# Nanobody substitutions against a B12-binding domain-containing protein from Eubacteriales

Target sequence: MRKVLLGKLGLDAHWRGAAVVAKYLMDKGYEVVYVGNQTPEQMVESAIQEDPSLIGVSMLSGSHILLMSKFMQLLQDKEMKDIPVVLGGTIPKQDKAKLQELGVACVYTPGDSLDTLGDFISGINVNTVNS

Starting nanobody, numbered sequentially along the chain: QVQLVESGGGLVQAGGSLRLSCAASGFTDSIIRMHWYRQAPGKEREWVAAIGTRKGVTHYADSVKGRFTISRDNAKNTVYLQMNSLKPEDTAVYYCNVRAYSRYRGSYKYWGQGTQVTVSA

Here is the predicted structure of the unmutated complex.
């Protein structure tokens, strides 16, 4: 299995959602690295060090467009934008298109199923090809 | 016939230098980033350095900043690790790793076989 880097950008007291996602992914056999609350800069540094197959971001609304703009730009600047980014949390549905325009691969809002996330992740996971 | 071949390892005294090479061949997909990792006996593998192939942006683990330099030959898909001021703590098998992209599978990683670096006191 591949590594998923999971973290929270911005102020977030809603850690239970990220814990549920982390447990779901671990039960599916993924290696989950959960880094808690991060600035965009810290999250990119974690991504460089962990070299994950996927970055999962959990966030409450408010500064989500600003923070994701900064994060996606930093990934671009660091030549790390090949790693797909998924975003979940209390994100307004009308903001999905703008976030996808920034390069976020998938945006999960309230009401979306974890199985949809699992299917998405299964479709993008990459094995090490050496035996 | 994809291959990653590391070379340049050996035995060196503390304070010395070594230059590792990693030659990537047989890749038909785009190589996006090249990395060095190392694993000392009884320890988990740790990331050392990375370089992007489009702009040449470099990254280093804190433990090696200022002592190690990653570079690449644009024409050859070859990455180098210049290791200066070596310490016994740098003793490890050093692995090259490539992050490549396939339109159908997304990005993936490919590992080399490793080269031993031993730094004696």
């Amino acid at each position: 299995m591949r590594k998923v880097l999971l973290g929270k950008l911005g102020l977030d007291a809603h850690w239970r959602g990220a814990a549920v996602v982390a447990k779901y992914l671990m039960d599916k056999g993924y290696e989950v690295v959960y880094v808690g609350n991060q600035t965009p800069e810290q999250m990119v540094e974690s991504a460089i060090q962990e070299d994950p197959s996927l970055i999962g971001v959990s966030m409450l609304s408010g500064s989500h467009i600003l923070l994701m703009s900064k994060f996606m730009q930093l990934l671009q600047d660091k030549e790390m934008k090949d790693i797909p980014v998924v975003l979940g949390g209390t994100i307004p549905k009308q903001d999905k298109a703008k976030l996808q325009e920034l390069g976020v691969a998938c945006v999960y809002t309230p009401g979306d199923s974890l199985d949809t996330l699992g299917d998405f992740i299964s479709g993008i996971n990459v094995n090490t090809v050496n035996s | 016939q994809v291959q990653l071949v590391e070379s340049g390892g050996g035995l060196v005294q503390a304070g010395g230098s070594l230059r590792l090479s990693c030659a990537a061949s047989g890749f038909t997909d785009s190589i996006i980033r090249m990395h060095w990792y190392r694993q000392a006996p009884g320890k988990e593998r740790e990331w050392v350095a990375a370089i992007g192939t489009r702009k040449g942006v470099t990254h280093y683990a804190d433990s090696v900043k200022g002592r190690f330099t990653i570079s690449r030959d644009n024409a050859k898909n070859t990455v180098y690790l210049q290791m200066n001021s070596l310490k016994p703590e740098d003793t490890a098998v050093y692995y090259c790793n490539v992050r490549a992209y396939s339109r159908y599978r997304g990005s993936y990683k490919y590992w080399g076989q490793g080269t031993q670096v031993t730094v004696s006191a």

All structures and binding effects here are computed rather than measured, and the predictions may be mistaken.

## R33V, G56R and Y108N

Changing the binder's R to V at position 33, G to R at position 56 and Y to N at position 108 is predicted to impair binding severely. The model cannot place this variant reliably. In the starting design, R33 in CDR1 forms salt bridges with target D51 and D82, G56 in CDR2 hydrogen-bonds through its backbone to target E79, and Y108 in CDR3 rests on target V126 and V129. Valine cannot pair with acids, a plausible cause of the loss.

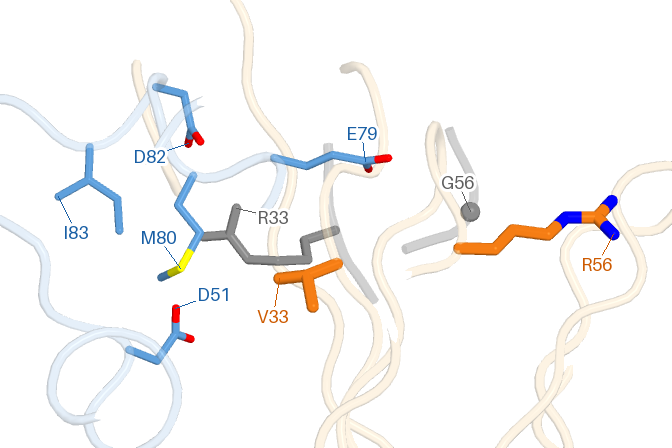
Substitutions R33V and G56R near target D51, E79 and D82, with old side chains gray, new ones orange and target residues blue. In every panel, a dashed line is a polar contact in that particular model; a bond that most other predictions lack is treated as absent in the text.

## R99Y, R105Y and Y110T

A variant with R to Y at positions 99 and 105 and Y to T at position 110, all in CDR3, is less likely to bind than the starting design, by the model. R99 forms a salt bridge with target D51 and hydrogen-bonds to the backbone of D51 and P52, whereas neutral Y99 lies against target D82 and V126. Position 105 stays peripheral. T110 trades packing for a hydrogen bond to the target V129 backbone, and framework W111 loses its contacts. The missing charge pair probably contributes.

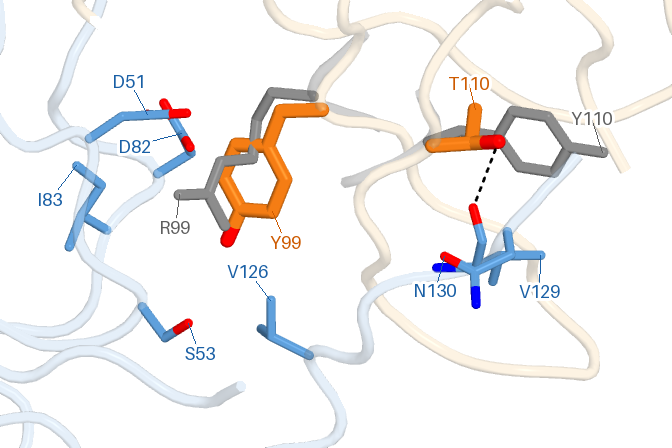
Substitutions R99Y and Y110T near target D51, D82, V126 and V129.

## R33E and R105L

Replacing R with E at position 33 and R with L at position 105 is predicted to be very harmful. No dependable complex emerges. R105 only grazes the target, so the likelier cause is the charge reversal at 33, which would set an acid against target D51 and D82.

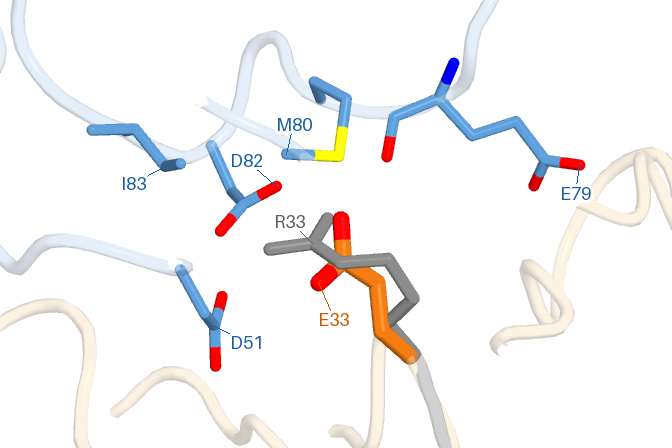
Substitution R33E, overlaid on the earlier pose, near target D51, E79 and D82.

## G52L and R99D

With G to L at position 52 and R to D at position 99, predicted binding is greatly impaired. The variant has no trustworthy docked structure. Binder G52, in CDR2, scarcely reaches target E79, while R99 pairs with target D51. Aspartate is shorter than arginine and would be expected to repel that partner.

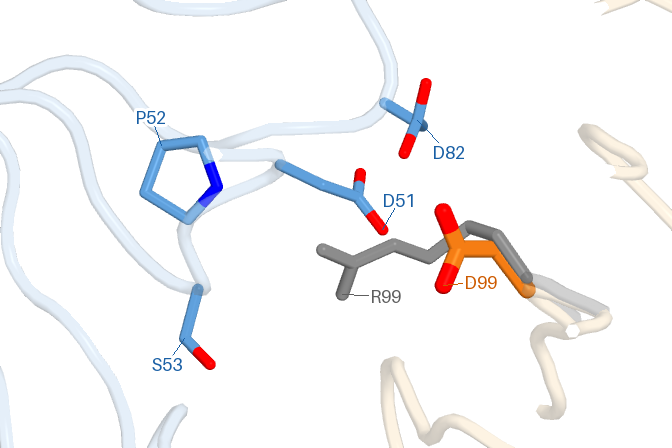
Substitution R99D, overlaid on the earlier pose, near target D51, P52 and D82.

## G52F and Y108R

The pair G to F at position 52 and Y to R at position 108 is predicted to improve binding, and this variant becomes the best design so far. Where glycine offers no side chain, F52 sits against target I48, K78 and M80. R108 gives up the tyrosine's packing and only brushes target V129. Framework Y37 gains a hydrogen bond to the target Q49 backbone, while binder R54 and K55 lose theirs to target E79. Burying a ring against nonpolar side chains and the hydrocarbon stem of a lysine may outweigh these losses, although neither substitution is tested alone.

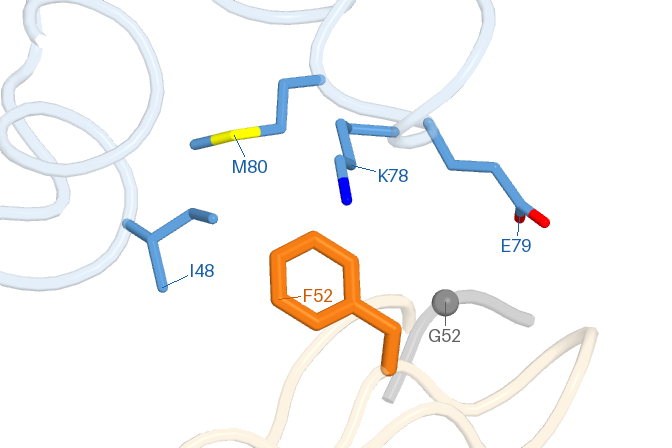
Substitution G52F near target I48, K78, E79 and M80.

## R33Y, R54K and G106N

By the model, R to Y at position 33, R to K at position 54 and G to N at position 106 make the variant far less likely to bind than the best design so far. Its placement is uncertain. R54 leans on target E79 and lysine keeps its charge, while G106 has no stable contact. Suspicion therefore falls on Y33, which cannot reproduce the salt bridges to target D51 and D82.

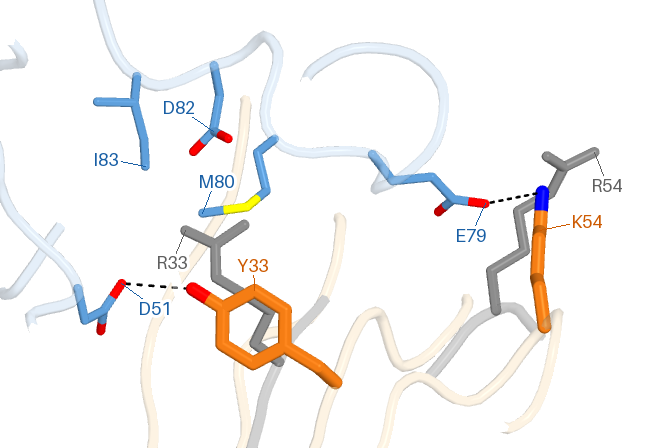
Substitutions R33Y and R54K near target D51, E79 and D82.

## H35N and F52L

Substituting H to N at position 35 and F to L at position 52 is predicted to be strongly harmful. H35 in CDR1 lies against target D51, which the smaller asparagine hardly reaches. L52 contacts target K78 and E79 but loses the ring's contacts with I48 and M80. Both substitutions thin the packing, suggesting that size and shape matter here.

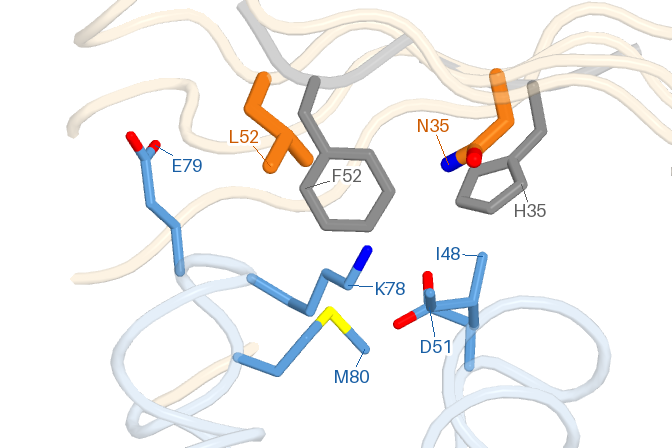
Substitutions F52L and H35N near target I48, D51, K78 and M80.

## Y101N, S107I and K109E

Three CDR3 substitutions, Y to N at position 101, S to I at position 107 and K to E at position 109, are together predicted to impair binding. N101 loses the tyrosine's contact with target D82, and I107 cannot make the serine's hydrogen bond to it. K109 hydrogen-bonds to the target D51 backbone, but E109 only skims target M1, and the binder shifts. The acidic surroundings of D51 probably disfavor glutamate.

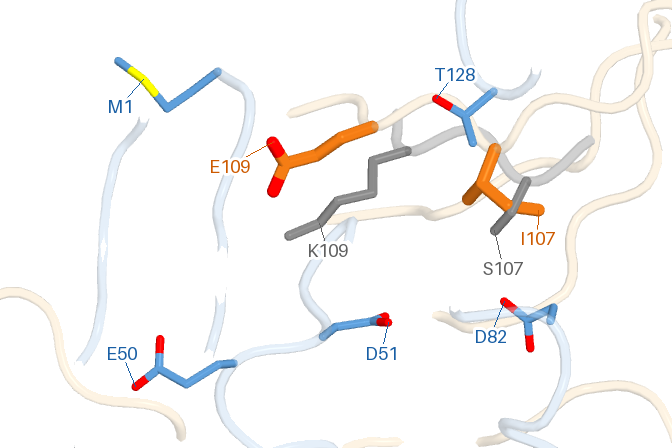
Substitutions S107I and K109E near target M1, E50, D51 and D82.

## R33D and G106S

The variant carrying R to D at position 33 and G to S at position 106 is much less likely to bind, by the model. No convincing pose is found. G106 has no lasting contact to lose, whereas R33 pairs with target D51 and D82 and hydrogen-bonds to the E79 backbone. As with glutamate, an acid at 33 presumably turns attraction into repulsion.

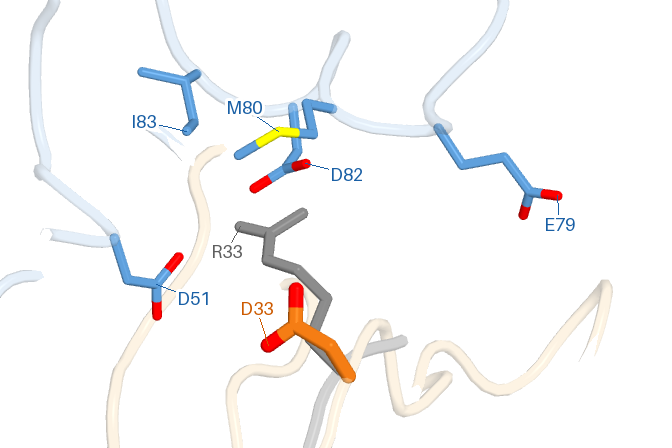
Substitution R33D, overlaid on the earlier pose, near target D51, E79 and D82.

## I32L and Y101H

Changing I to L at position 32 and Y to H at position 101 is predicted to be helpful, and both carry forward in the best design so far. L32 in CDR1 rests on target D82 as isoleucine does, while H101 gives up the tyrosine's contact with that residue. Elsewhere, binder R33 gains packing against target D51 and H35 gains a hydrogen bond to it. The benefit may come indirectly from this closer fit, since the substituted residues' own contacts do not explain it.

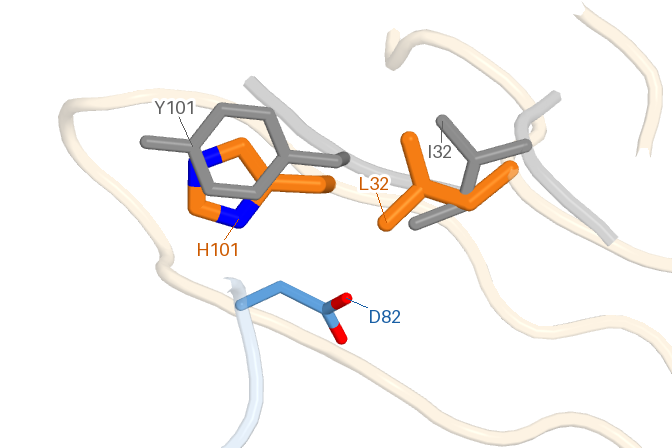
Substitutions Y101H and I32L near target D82.

## A100S, Y104E and K109R

Binding is predicted to improve with A to S at position 100, Y to E at position 104 and K to R at position 109, making this variant the best design so far. Positions 100 and 104 have no consistent target contact before or after. R109 keeps the lysine's hydrogen bond to the target D51 backbone and adds one to the E50 backbone, packing against D51 and backbone pairing with target V129. Both residues sit near the like charge of target K3. Arginine's broad hydrogen-bonding group plausibly explains the gain, though it is not isolated.

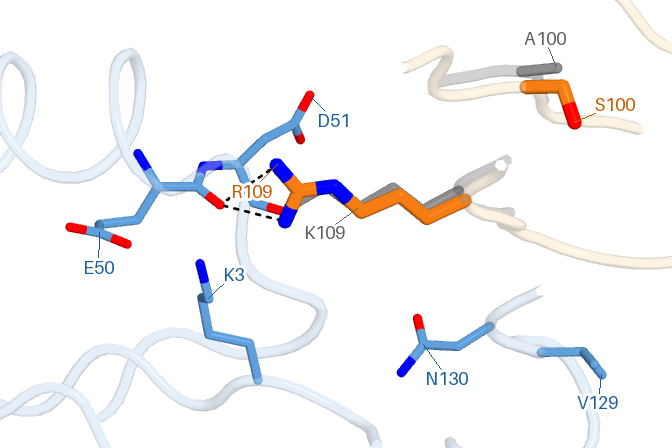
Substitutions K109R and A100S near target K3, E50, D51 and V129.

## R33H, H59M and R105N

Combining R to H at position 33, H to M at position 59 and R to N at position 105 is predicted to impair binding sharply. The model settles on no reliable arrangement. In the best design so far, H59 in CDR2 touches target I48 and R105 is marginal. Histidine at 33 is shorter than arginine and mostly neutral, so it probably cannot bridge target D51 and D82.

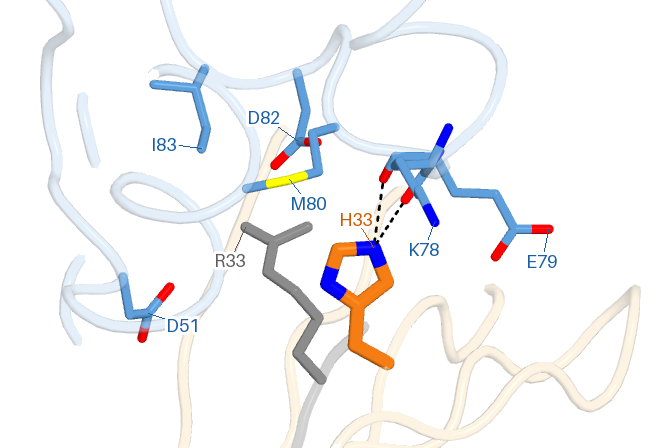
Substitution R33H near target D51, E79, M80 and D82.

## H59Y and R99Y

For H to Y at position 59 with R to Y at position 99, the predicted effect is very harmful. Y59 preserves the contact with target I48. Y99, however, abandons target D51 and P52 and hydrogen-bonds to D82. The binder shifts, its R33 loses the salt bridge to target D51, and its E44 approaches the like-charged target E31. A new hydrogen bond from binder Y37 to D51 apparently does not compensate, suggesting that R99 helps hold the whole interface in register.

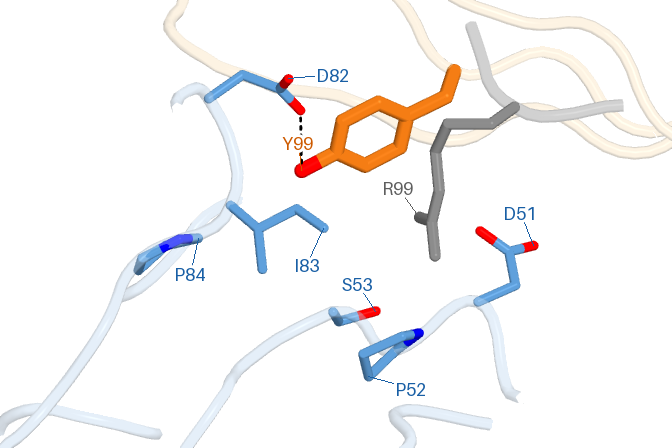
Substitution R99Y near target D51, P52 and D82.

## F52Y and R109H

A variant with F to Y at position 52 and R to H at position 109 is far less likely to bind, by the model. Y52 keeps target M80 but loses I48 and K78, perhaps because its hydroxyl fits poorly there. H109 retains target D51 but loses the hydrogen bonds to E50 and V129. Relief from the nearby charge of target K3 and a new salt bridge from binder R99 to target D82 do not appear to offset this.

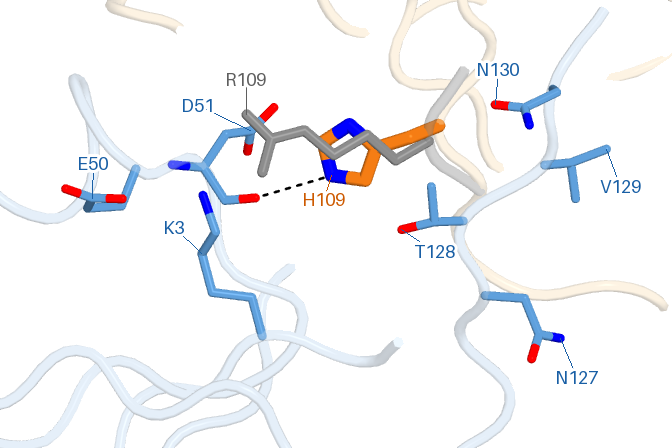
Substitution R109H near target K3, E50, D51 and V129.

## L32F and G106A

Substituting L to F at position 32 and G to A at position 106 is predicted to impair binding. F32 still lies against target D82, and position 106 exchanges a glancing contact with target N127 for one with D82. These contacts do not explain the decline. A bulkier ring or a stiffer CDR3 could be responsible.

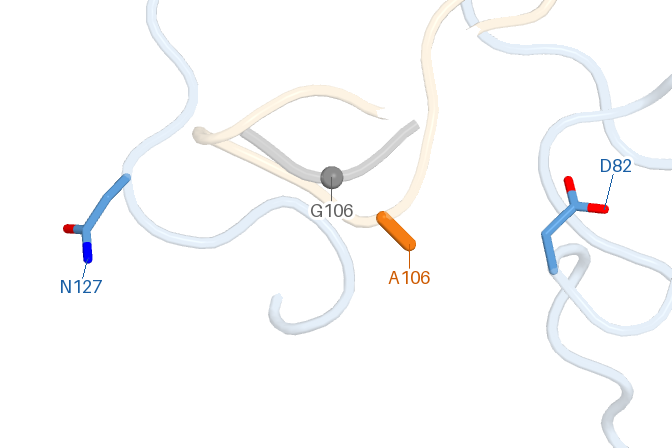
Substitution G106A near target D82 and N127.

## R33Y, F52K and R109I

Together, R to Y at position 33, F to K at position 52 and R to I at position 109 are predicted to be severely harmful. The model yields no credible complex. The variant removes the arginine that bridges target D51 and D82, puts a positive charge where the ring meets target I48, K78 and M80, and leaves a side chain at 109 that cannot donate hydrogen bonds. Any of these could contribute.

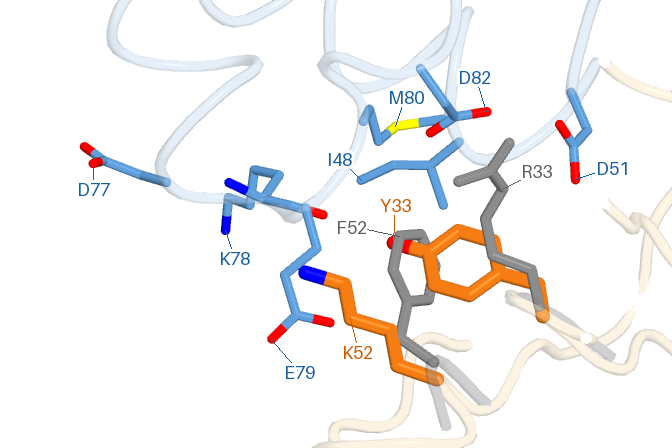
Substitutions R33Y and F52K, overlaid on the earlier pose, near target I48, D51, K78 and D82.

## L32A, S107G and Y110F

With L to A at position 32, S to G at position 107 and Y to F at position 110, the variant is less likely to bind, by the model. A32 no longer reaches target D82, G107 loses the backbone pairing with target N127, and F110 loses a faint contact with target S131. The binder shifts, and its R33 parts from target E79 and M80. Smaller side chains and a more flexible loop may give the interface less support.

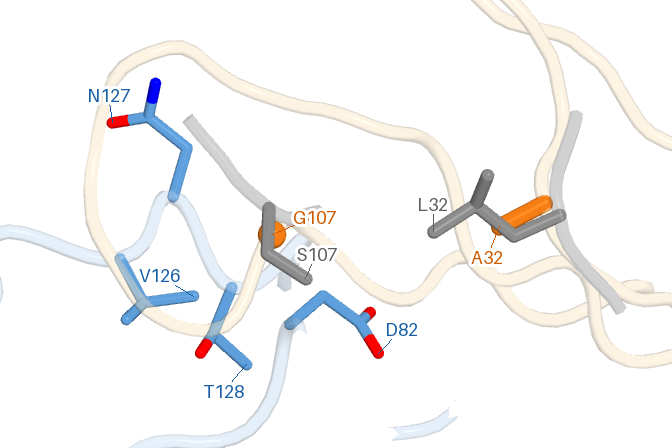
Substitutions S107G and L32A near target D82 and N127.

## What the predictions favor

The best design overall carries L32, F52, S100, H101, E104, R108 and R109. It is predicted to bind far better than the start, with a confidently modelled interface.

Final sequence: QVQLVESGGGLVQAGGSLRLSCAASGFTDSILRMHWYRQAPGKEREWVAAIFTRKGVTHYADSVKGRFTISRDNAKNTVYLQMNSLKPEDTAVYYCNVRSHSRERGSRRYWGQGTQVTVSA

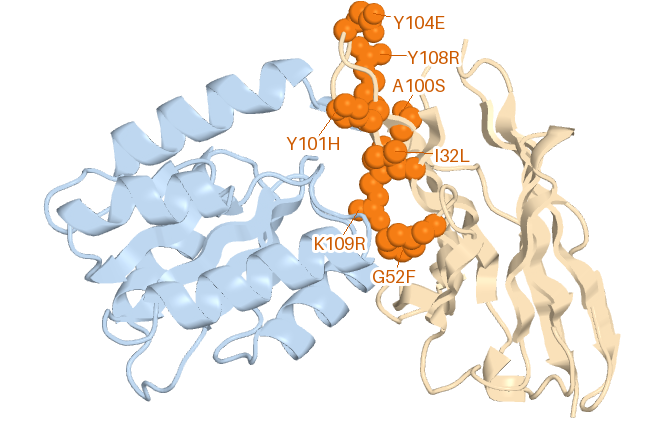
The final complex, with the target pale blue, the binder pale orange and side chains that differ from the start as orange spheres.

The predictions favor long, positively charged side chains around the target's acidic loop residues D51 and D82. Binder R33 bridges both, R99 pairs with D51, and R109 hydrogen-bonds to the E50 and D51 backbone, with H35 also holding D51. Every variant that replaces R33 or R99 fares worse in the model, although each carries other substitutions too.

Beside this charged center, the predictions favor phenylalanine at binder position 52 against target I48, K78 and M80, supported by binder W47 and H59 on I48. A medium-sized aliphatic residue, here leucine, suits position 32 next to target D82. Backbone hydrogen bonds from binder S107, R109 and W111 secure the target's C-terminal stretch.

The modelled results argue against acidic or uncharged replacements at binder positions 33, 99 and 109, against leucine, tyrosine or lysine in place of F52, and against shrinking the side chains at 32 and 35.